Single substitutions in a helical minibinder against Polyangium archease

The binder covers a surface of Polyangium archease made up of an acid-rich helix and the strands and loops beside it, where charged side chains are interspersed with exposed hydrophobic ones. The binder is a 65-residue miniprotein that meets this surface with two helices. All structures and changes in binding described here are predictions, and none has been measured.

Target sequence: MTPGPNGPRHSFEDHTAEVRLVLCAPTLPELFAEAGRALAELAVGEGTPLPEPTGEPVSISLTSVDRDALLVDWLNELVYHTEVDARAYVTFRFDELDQDHLVAQVRGAEVPGLRPLVKAATLHDVHITEDSNGYSVRVVLDI

Starting binder sequence: GPAERYREVRAVIYYYRRLLFDAREAGSSPERIETLRQILKEIYPVLRAAHGAFAKAFMAAVKGQ

Predicted complex (target, then binder):
Amino acid sequence: MTPGPNGPRHSFEDHTAEVRLVLCAPTLPELFAEAGRALAELAVGEGTPLPEPTGEPVSISLTSVDRDALLVDWLNELVYHTEVDARAYVTFRFDELDQDHLVAQVRGAEVPGLRPLVKAATLHDVHITEDSNGYSVRVVLDI
Amino acid sequence: GPAERYREVRAVIYYYRRLLFDAREAGSSPERIETLRQILKEIYPVLRAAHGAFAKAFMAAVKGQ
């Protein structure tokens, strides 16, 4: 983009607002659960307490290429269920969770005026790291 | 390619997500809301598959440097 020699200019660039979700937890299931709680916070609005869950659990089963992709698929599955069900999912029980597969039962609550802020979690720079203190990851959310 | 396929299917999903949101905001009939929910449920496996193929290609490229 160069200064126009002769007159006024403007442009719009294709920008999607993004939020970086930073997570850490002592165990992998707690990392995935904390990711889900973070999505729920965005859905109900920051500063709003998460609601008590109601109703029957929803079962989620996923298989992905590796655990980094599995986390992205998990977040996107929750976005999908949140929007289709108009519920914020706030409790997460993992029957199975390994390097590329999970089975979970999730419960949530209806959210009047649900805020569909997150379009998708992206694969960009996702890498779960593990050390003696636990697990950590950063995920870029497309808003 | 897989990236292009994923973007195409994602655009369809985003369109119906917007319709569902707008229908709820407008207080549309339960029947219309359920129709939109069912459409999303039917096309979401296509998105899941497209994303899986994209993720596989993406991870292969990153690892295969």

In the starting model, binder helix 1 lies near target residues E83, V84, P116 and K119. Helix 2 runs along the target helix from D85 past Y80, E77 and D73, then reaches the target loops bearing V65 and L123. Each variant carries one binder mutation and is compared with the parent sequence, meaning the best design up to that point.

V12L, in helix 1, is computed to be strongly unfavorable. Neither valine nor leucine makes a stable contact with the target here, so the interface contacts do not explain the result. The larger side chain may disturb the binder's own packing, and V12 is retained.

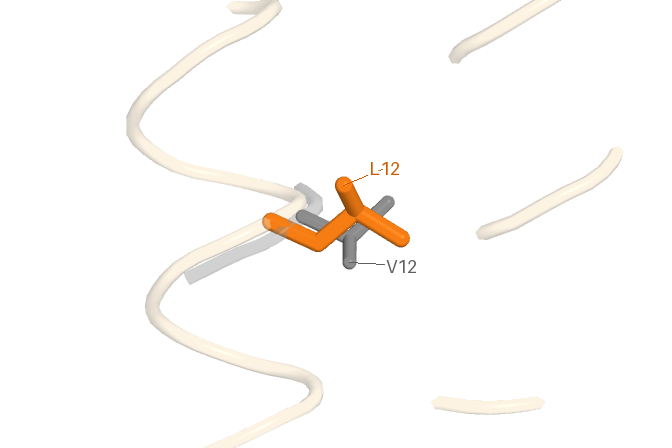
V12L with no target residue near enough to draw; close-ups show the old side chain in gray, the new one in orange and target residues in blue. In every panel, a dashed line is a polar contact in that particular model; the description keeps to bonds found in a majority of the models.

Y44T, in helix 2, gives a much poorer predicted binder. The tyrosine rests against target E77 and Y80 and forms a hydrogen bond to the backbone of target N76. With threonine, the binder can no longer be placed reliably on the target. A short, branched side chain probably cannot span the gap that the ring fills, and the mutation is dropped.

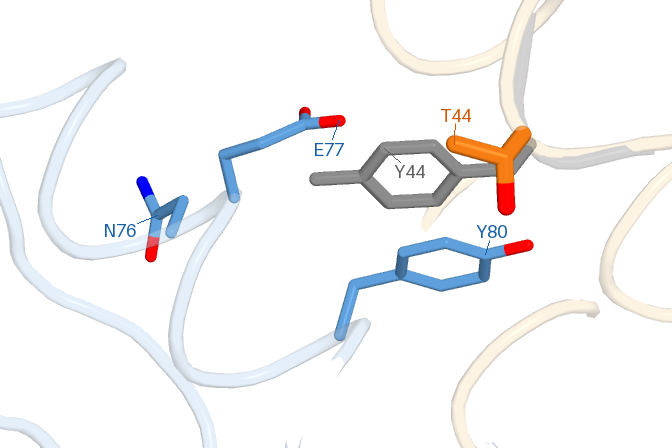
Y44T beside target residues N76, E77 and Y80.

With R24H, in helix 1, predicted affinity falls sharply. The arginine hydrogen-bonds to the backbone of target E83 and V84 and lies against A86, whereas the histidine variant has no dependable bound arrangement. Carbonyl oxygens exposed at the end of a helix suit a long, positively charged donor, a role histidine is probably too short to fill. R24 stays.

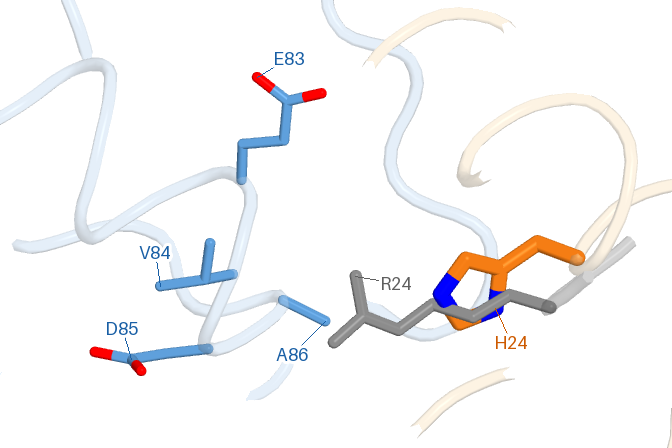
R24H with target residues E83, V84, D85 and A86.

Y44H makes a much better predicted binder. Histidine preserves the ring contacts with target E77 and Y80, and exchanges the hydrogen bond to the N76 backbone for one to E77. Elsewhere, binder K41 comes to rest on target V84, and binder M59 on target V65. A compact polar ring may let helix 2 settle more closely along the target. This variant becomes the parent sequence.

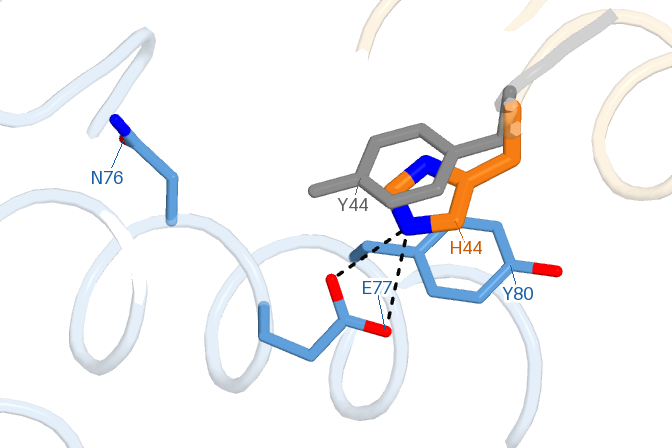
Y44H beside target residues N76, E77 and Y80.

R24W causes a large fall in predicted affinity and is not kept. Tryptophan makes no lasting target contact, so the backbone hydrogen bonds to target E83 and V84 and the contact with A86 all disappear. Taken with R24H, this suggests that an aromatic ring, small or large, cannot replace the reach and charge of arginine.

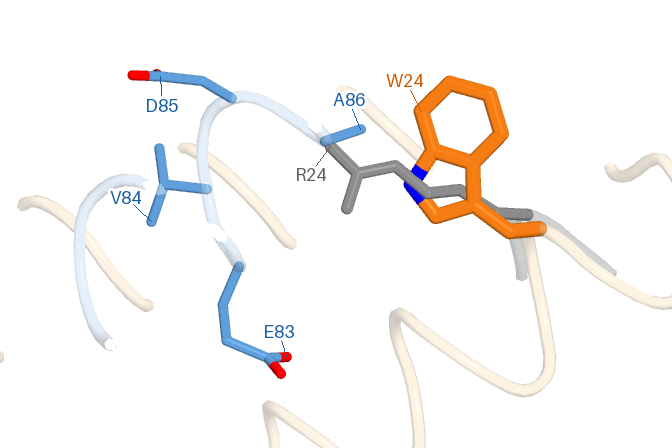
R24W with target residues E83, V84, D85 and A86.

K63H, near the end of helix 2, leaves predicted affinity about the same. The lysine forms a salt bridge with target D68, while histidine finds no consistent partner, and binder M59 also loses contact with target V65. These peripheral interactions appear dispensable in this variant. With no clear gain, the parent sequence stands.

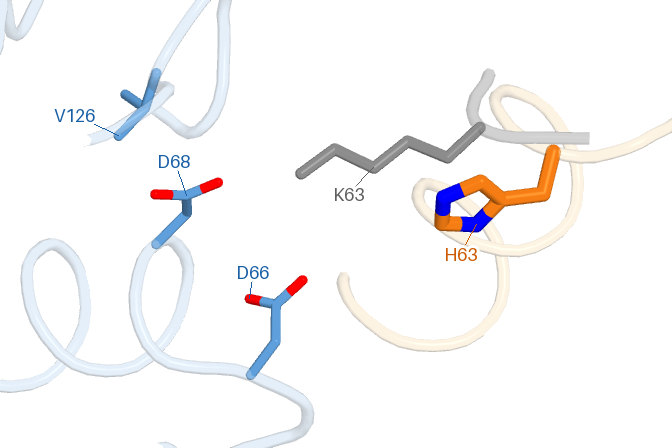
K63H near target residues D66, D68 and V126.

L20E, in helix 1, is computed to be highly unfavorable. The leucine only grazes target E83 and V84, yet the glutamate variant yields no trustworthy model of the complex. A negative charge close to E83 is likely to be repelled, and losing the leucine could also loosen the binder's fold. L20 is retained.

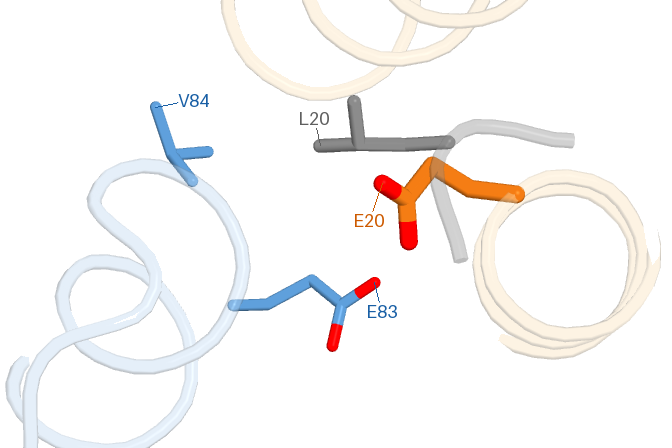
L20E next to target residues E83 and V84.

Predicted affinity falls steeply with H44V. The parent's histidine hydrogen-bonds to target E77 and sits against E77 and Y80, but with valine the placement of the binder becomes uncertain. Valine and threonine share a short, β-branched shape that is less suited to helices, so their similar outcomes point to shape and reach more than polarity. H44 stays.

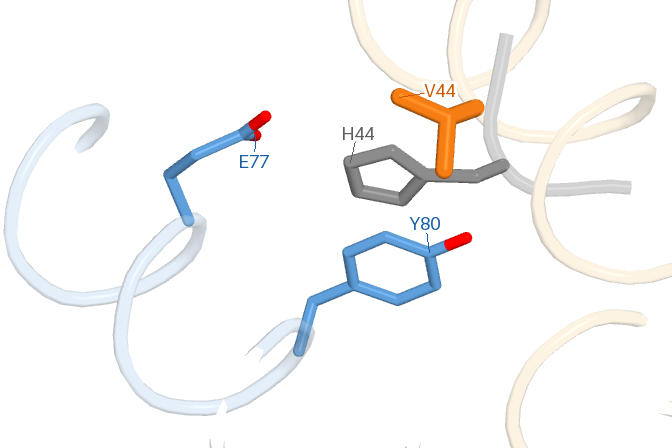
H44V beside target residues E77 and Y80.

F21V, in helix 1, is computed to be roughly neutral. Both side chains touch target P116, which suggests that a modest hydrophobic group is enough against this proline and that the aromatic ring adds little. The parent sequence keeps F21.

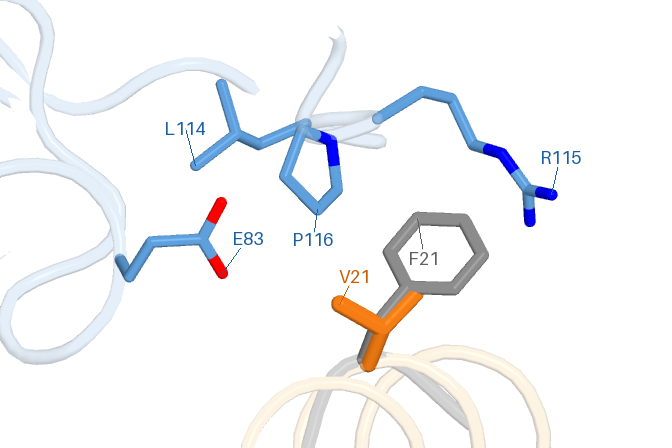
F21V with target residues E83, L114, R115 and P116.

R48Y, in helix 2, produces a far poorer predicted binder and is discarded. The arginine's salt bridge with target E77 gives way to tyrosine contacts with target L62 and D73 and a hydrogen bond to the T63 backbone. Binder F54 also loses its contact with target L123. The new interactions apparently do not repay these losses on so acidic a surface.

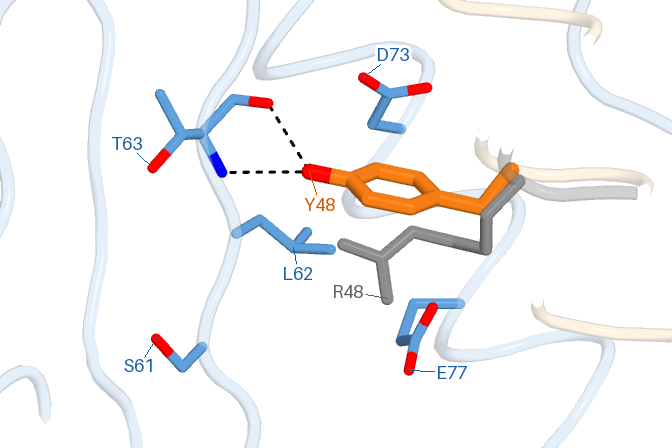
R48Y among target residues S61, L62, T63, D73 and E77.

M59H, in helix 2, has little effect on predicted affinity. Methionine lies against target V65 and A69, while histidine keeps V65 and trades A69 for contact and a hydrogen bond with D66. The polar gain may roughly balance the hydrophobic loss, and M59 remains in place.

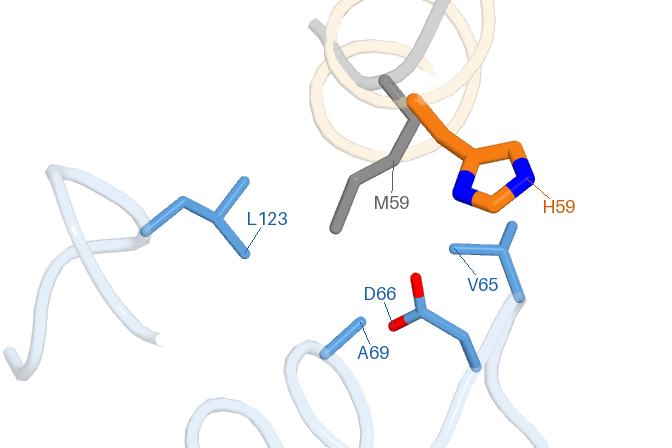
M59H with target residues V65, D66, A69 and L123.

F54I, in helix 2, is computed to be strongly unfavorable. Phenylalanine sits against target L123, which isoleucine hardly reaches. Binder H51 gains a contact with that leucine, but binder F58 loses its own, and the salt bridge from binder K63 to target D68 breaks. The ring at position 54 seems to help seat this end of the helix, and it is retained.

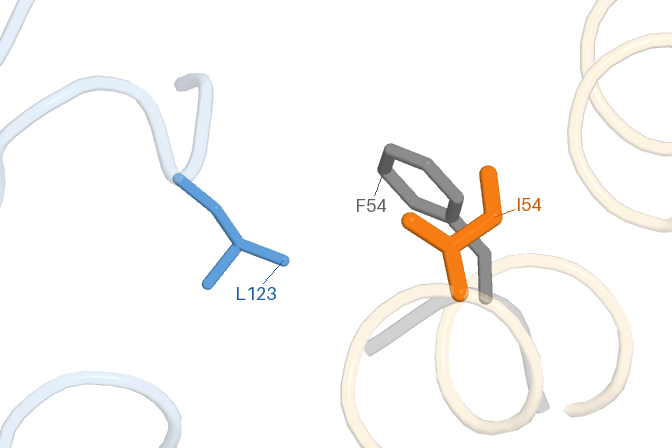
F54I next to target residue L123.

K63F gives a poorer predicted binder and is set aside. Phenylalanine has no persistent target contact, and both the salt bridge to target D68 and the contact between binder M59 and target V65 are lost. K63H loses the same interactions without a clear penalty, so they do not account for the difference. A hydrophobic ring may simply be less suitable than a polar side chain beside these aspartates.

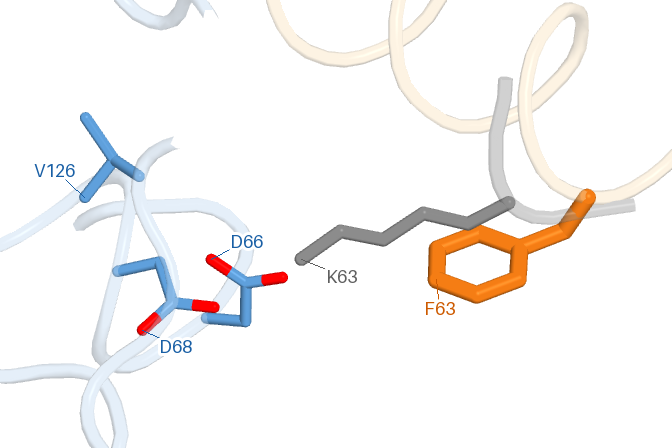
K63F near target residues D66, D68 and V126.

With R48H, predicted affinity falls by a wide margin. Histidine only brushes target L62, T63 and D73, the salt bridge to E77 is gone, and binder M59 separates from target V65. Both substitutions at position 48 remove the E77 pairing, which supports a need for a long, positively charged side chain. R48 stays.

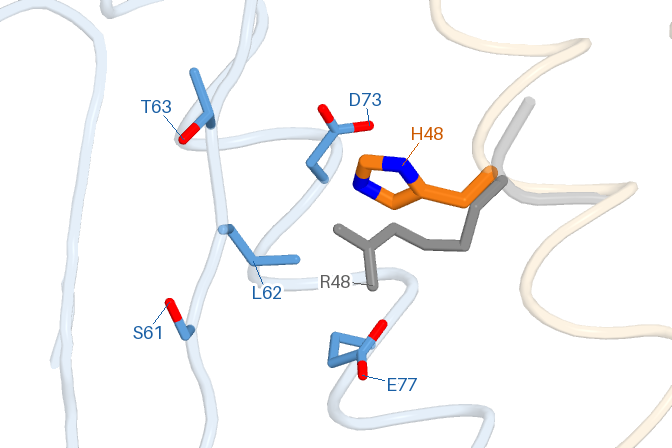
R48H among target residues S61, L62, T63, D73 and E77.

F58Y, in helix 2, is computed to be favorable. Tyrosine maintains the ring's contact with target L123, and binder R48 gains a hydrogen bond to the backbone of target S61. The added hydroxyl may suit the polar backbone of the nearby target loop, although it shows no new bond in this model and the cause of the gain is uncertain. Y58 joins H44 in the parent sequence.

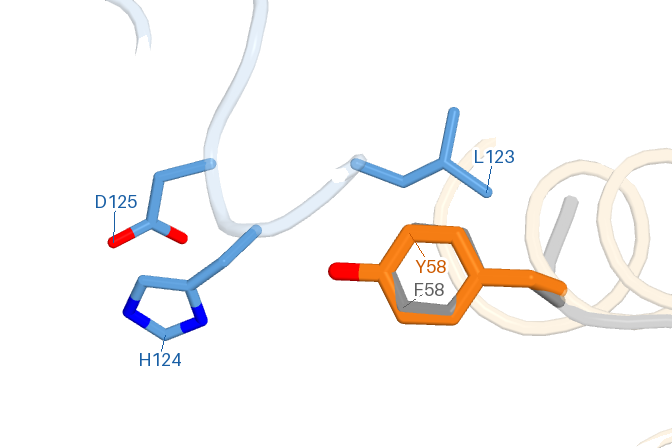
F58Y with target residues L123, H124 and D125.

A55F, in helix 2, yields a much poorer predicted binder. Alanine makes only light contact with target V65 and L123, whereas phenylalanine presses against A69 and L123. Binder M59 loses both target V65 and A69, and the bond from binder R48 to target S61 disappears. The bulky ring probably crowds a closely fitting part of the interface, and A55 is kept.

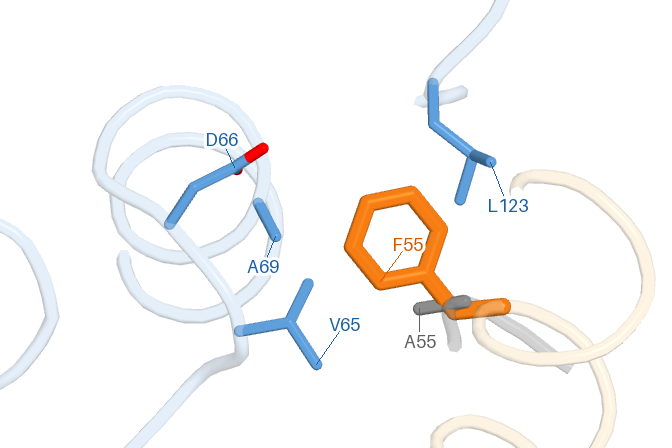
A55F with target residues V65, D66, A69 and L123.

Predicted affinity is essentially unchanged by F54Y. Tyrosine lies against target L123 just as phenylalanine does. Set beside F54I, this suggests that the aromatic ring matters here and that a hydroxyl is tolerated without benefit. The parent sequence keeps F54.

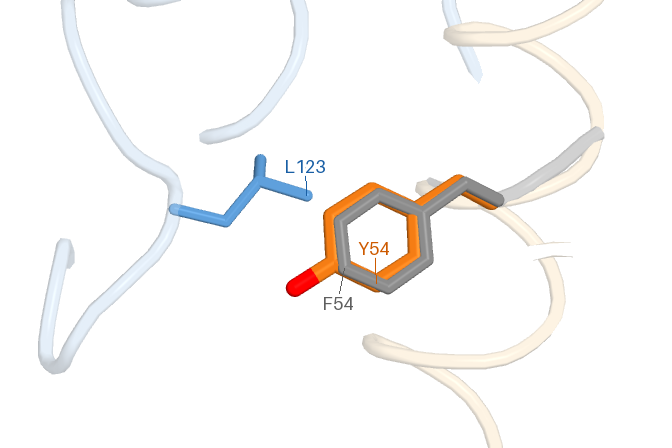
F54Y next to target residue L123.

With I13K, in helix 1, predicted affinity rises. Isoleucine has no regular contact with the target, while lysine forms a salt bridge with target E83. Binder R17 gains a backbone hydrogen bond to target P116 and loses one to K119, and binder F21 and H51 gain contacts with target E83 and L123, respectively. The added positive charge plausibly complements this acidic patch, and the mutation is carried forward.

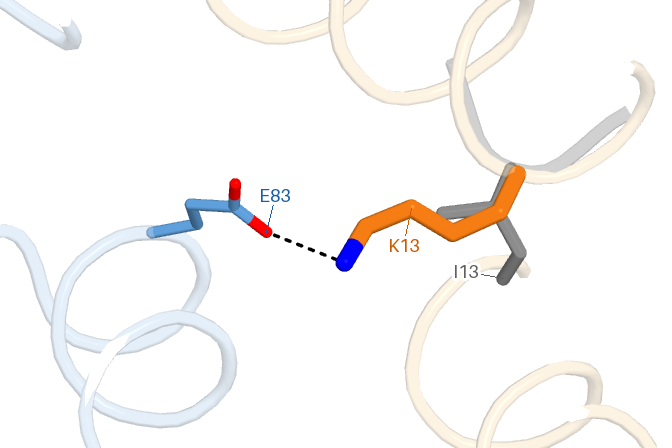
I13K next to target residue E83.

The best design overall combines Y44H, F58Y and I13K. It is a much better predicted binder than the starting sequence, and its interface is modelled with confidence.

Final binder sequence: GPAERYREVRAVKYYYRRLLFDAREAGSSPERIETLRQILKEIHPVLRAAHGAFAKAYMAAVKGQ

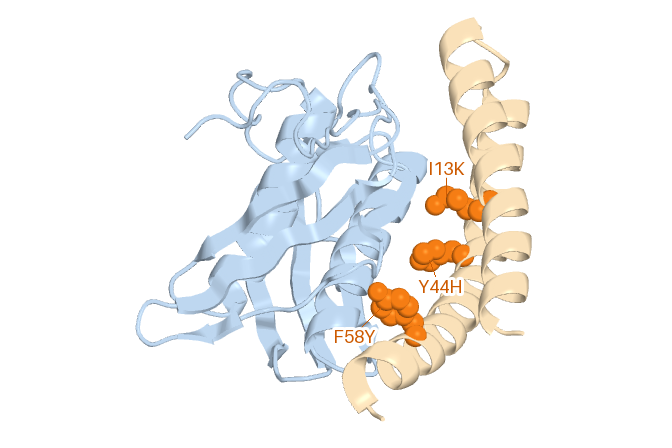
The whole final complex, with the target in pale blue, the binder in pale orange and the side chains changed by I13K, Y44H and F58Y as orange spheres.

Along the target's acidic helix, the predictions favor long, positively charged binder side chains. K13 and R17 pair with target E83, R37 with D85 and R48 with E77, while R24 donates hydrogen bonds to the backbone at the helix end. The roles of R17 and R37 rest on modelled contacts alone, since neither is varied. Binder position 44 is best served by a ring against target E77 and Y80, with histidine well ahead of tyrosine.

Around target L123, the predictions favor aromatic residues at binder positions 54 and 58, with a small residue at 55. Phenylalanine and tyrosine serve about equally at 54, while tyrosine is preferred at 58, where it hydrogen-bonds to the backbone of target L123 and D125 in the final model. Nearby, binder H51 touches L123 and hydrogen-bonds to target D73. The binder tolerates valine at 21 and histidine at 59 or 63. The predictions argue against aromatic replacements for R24 or R48, β-branched residues at 44 or 54, glutamate at 20, phenylalanine at 55 or 63, and leucine at 12, even though that position makes no stable contact with the target.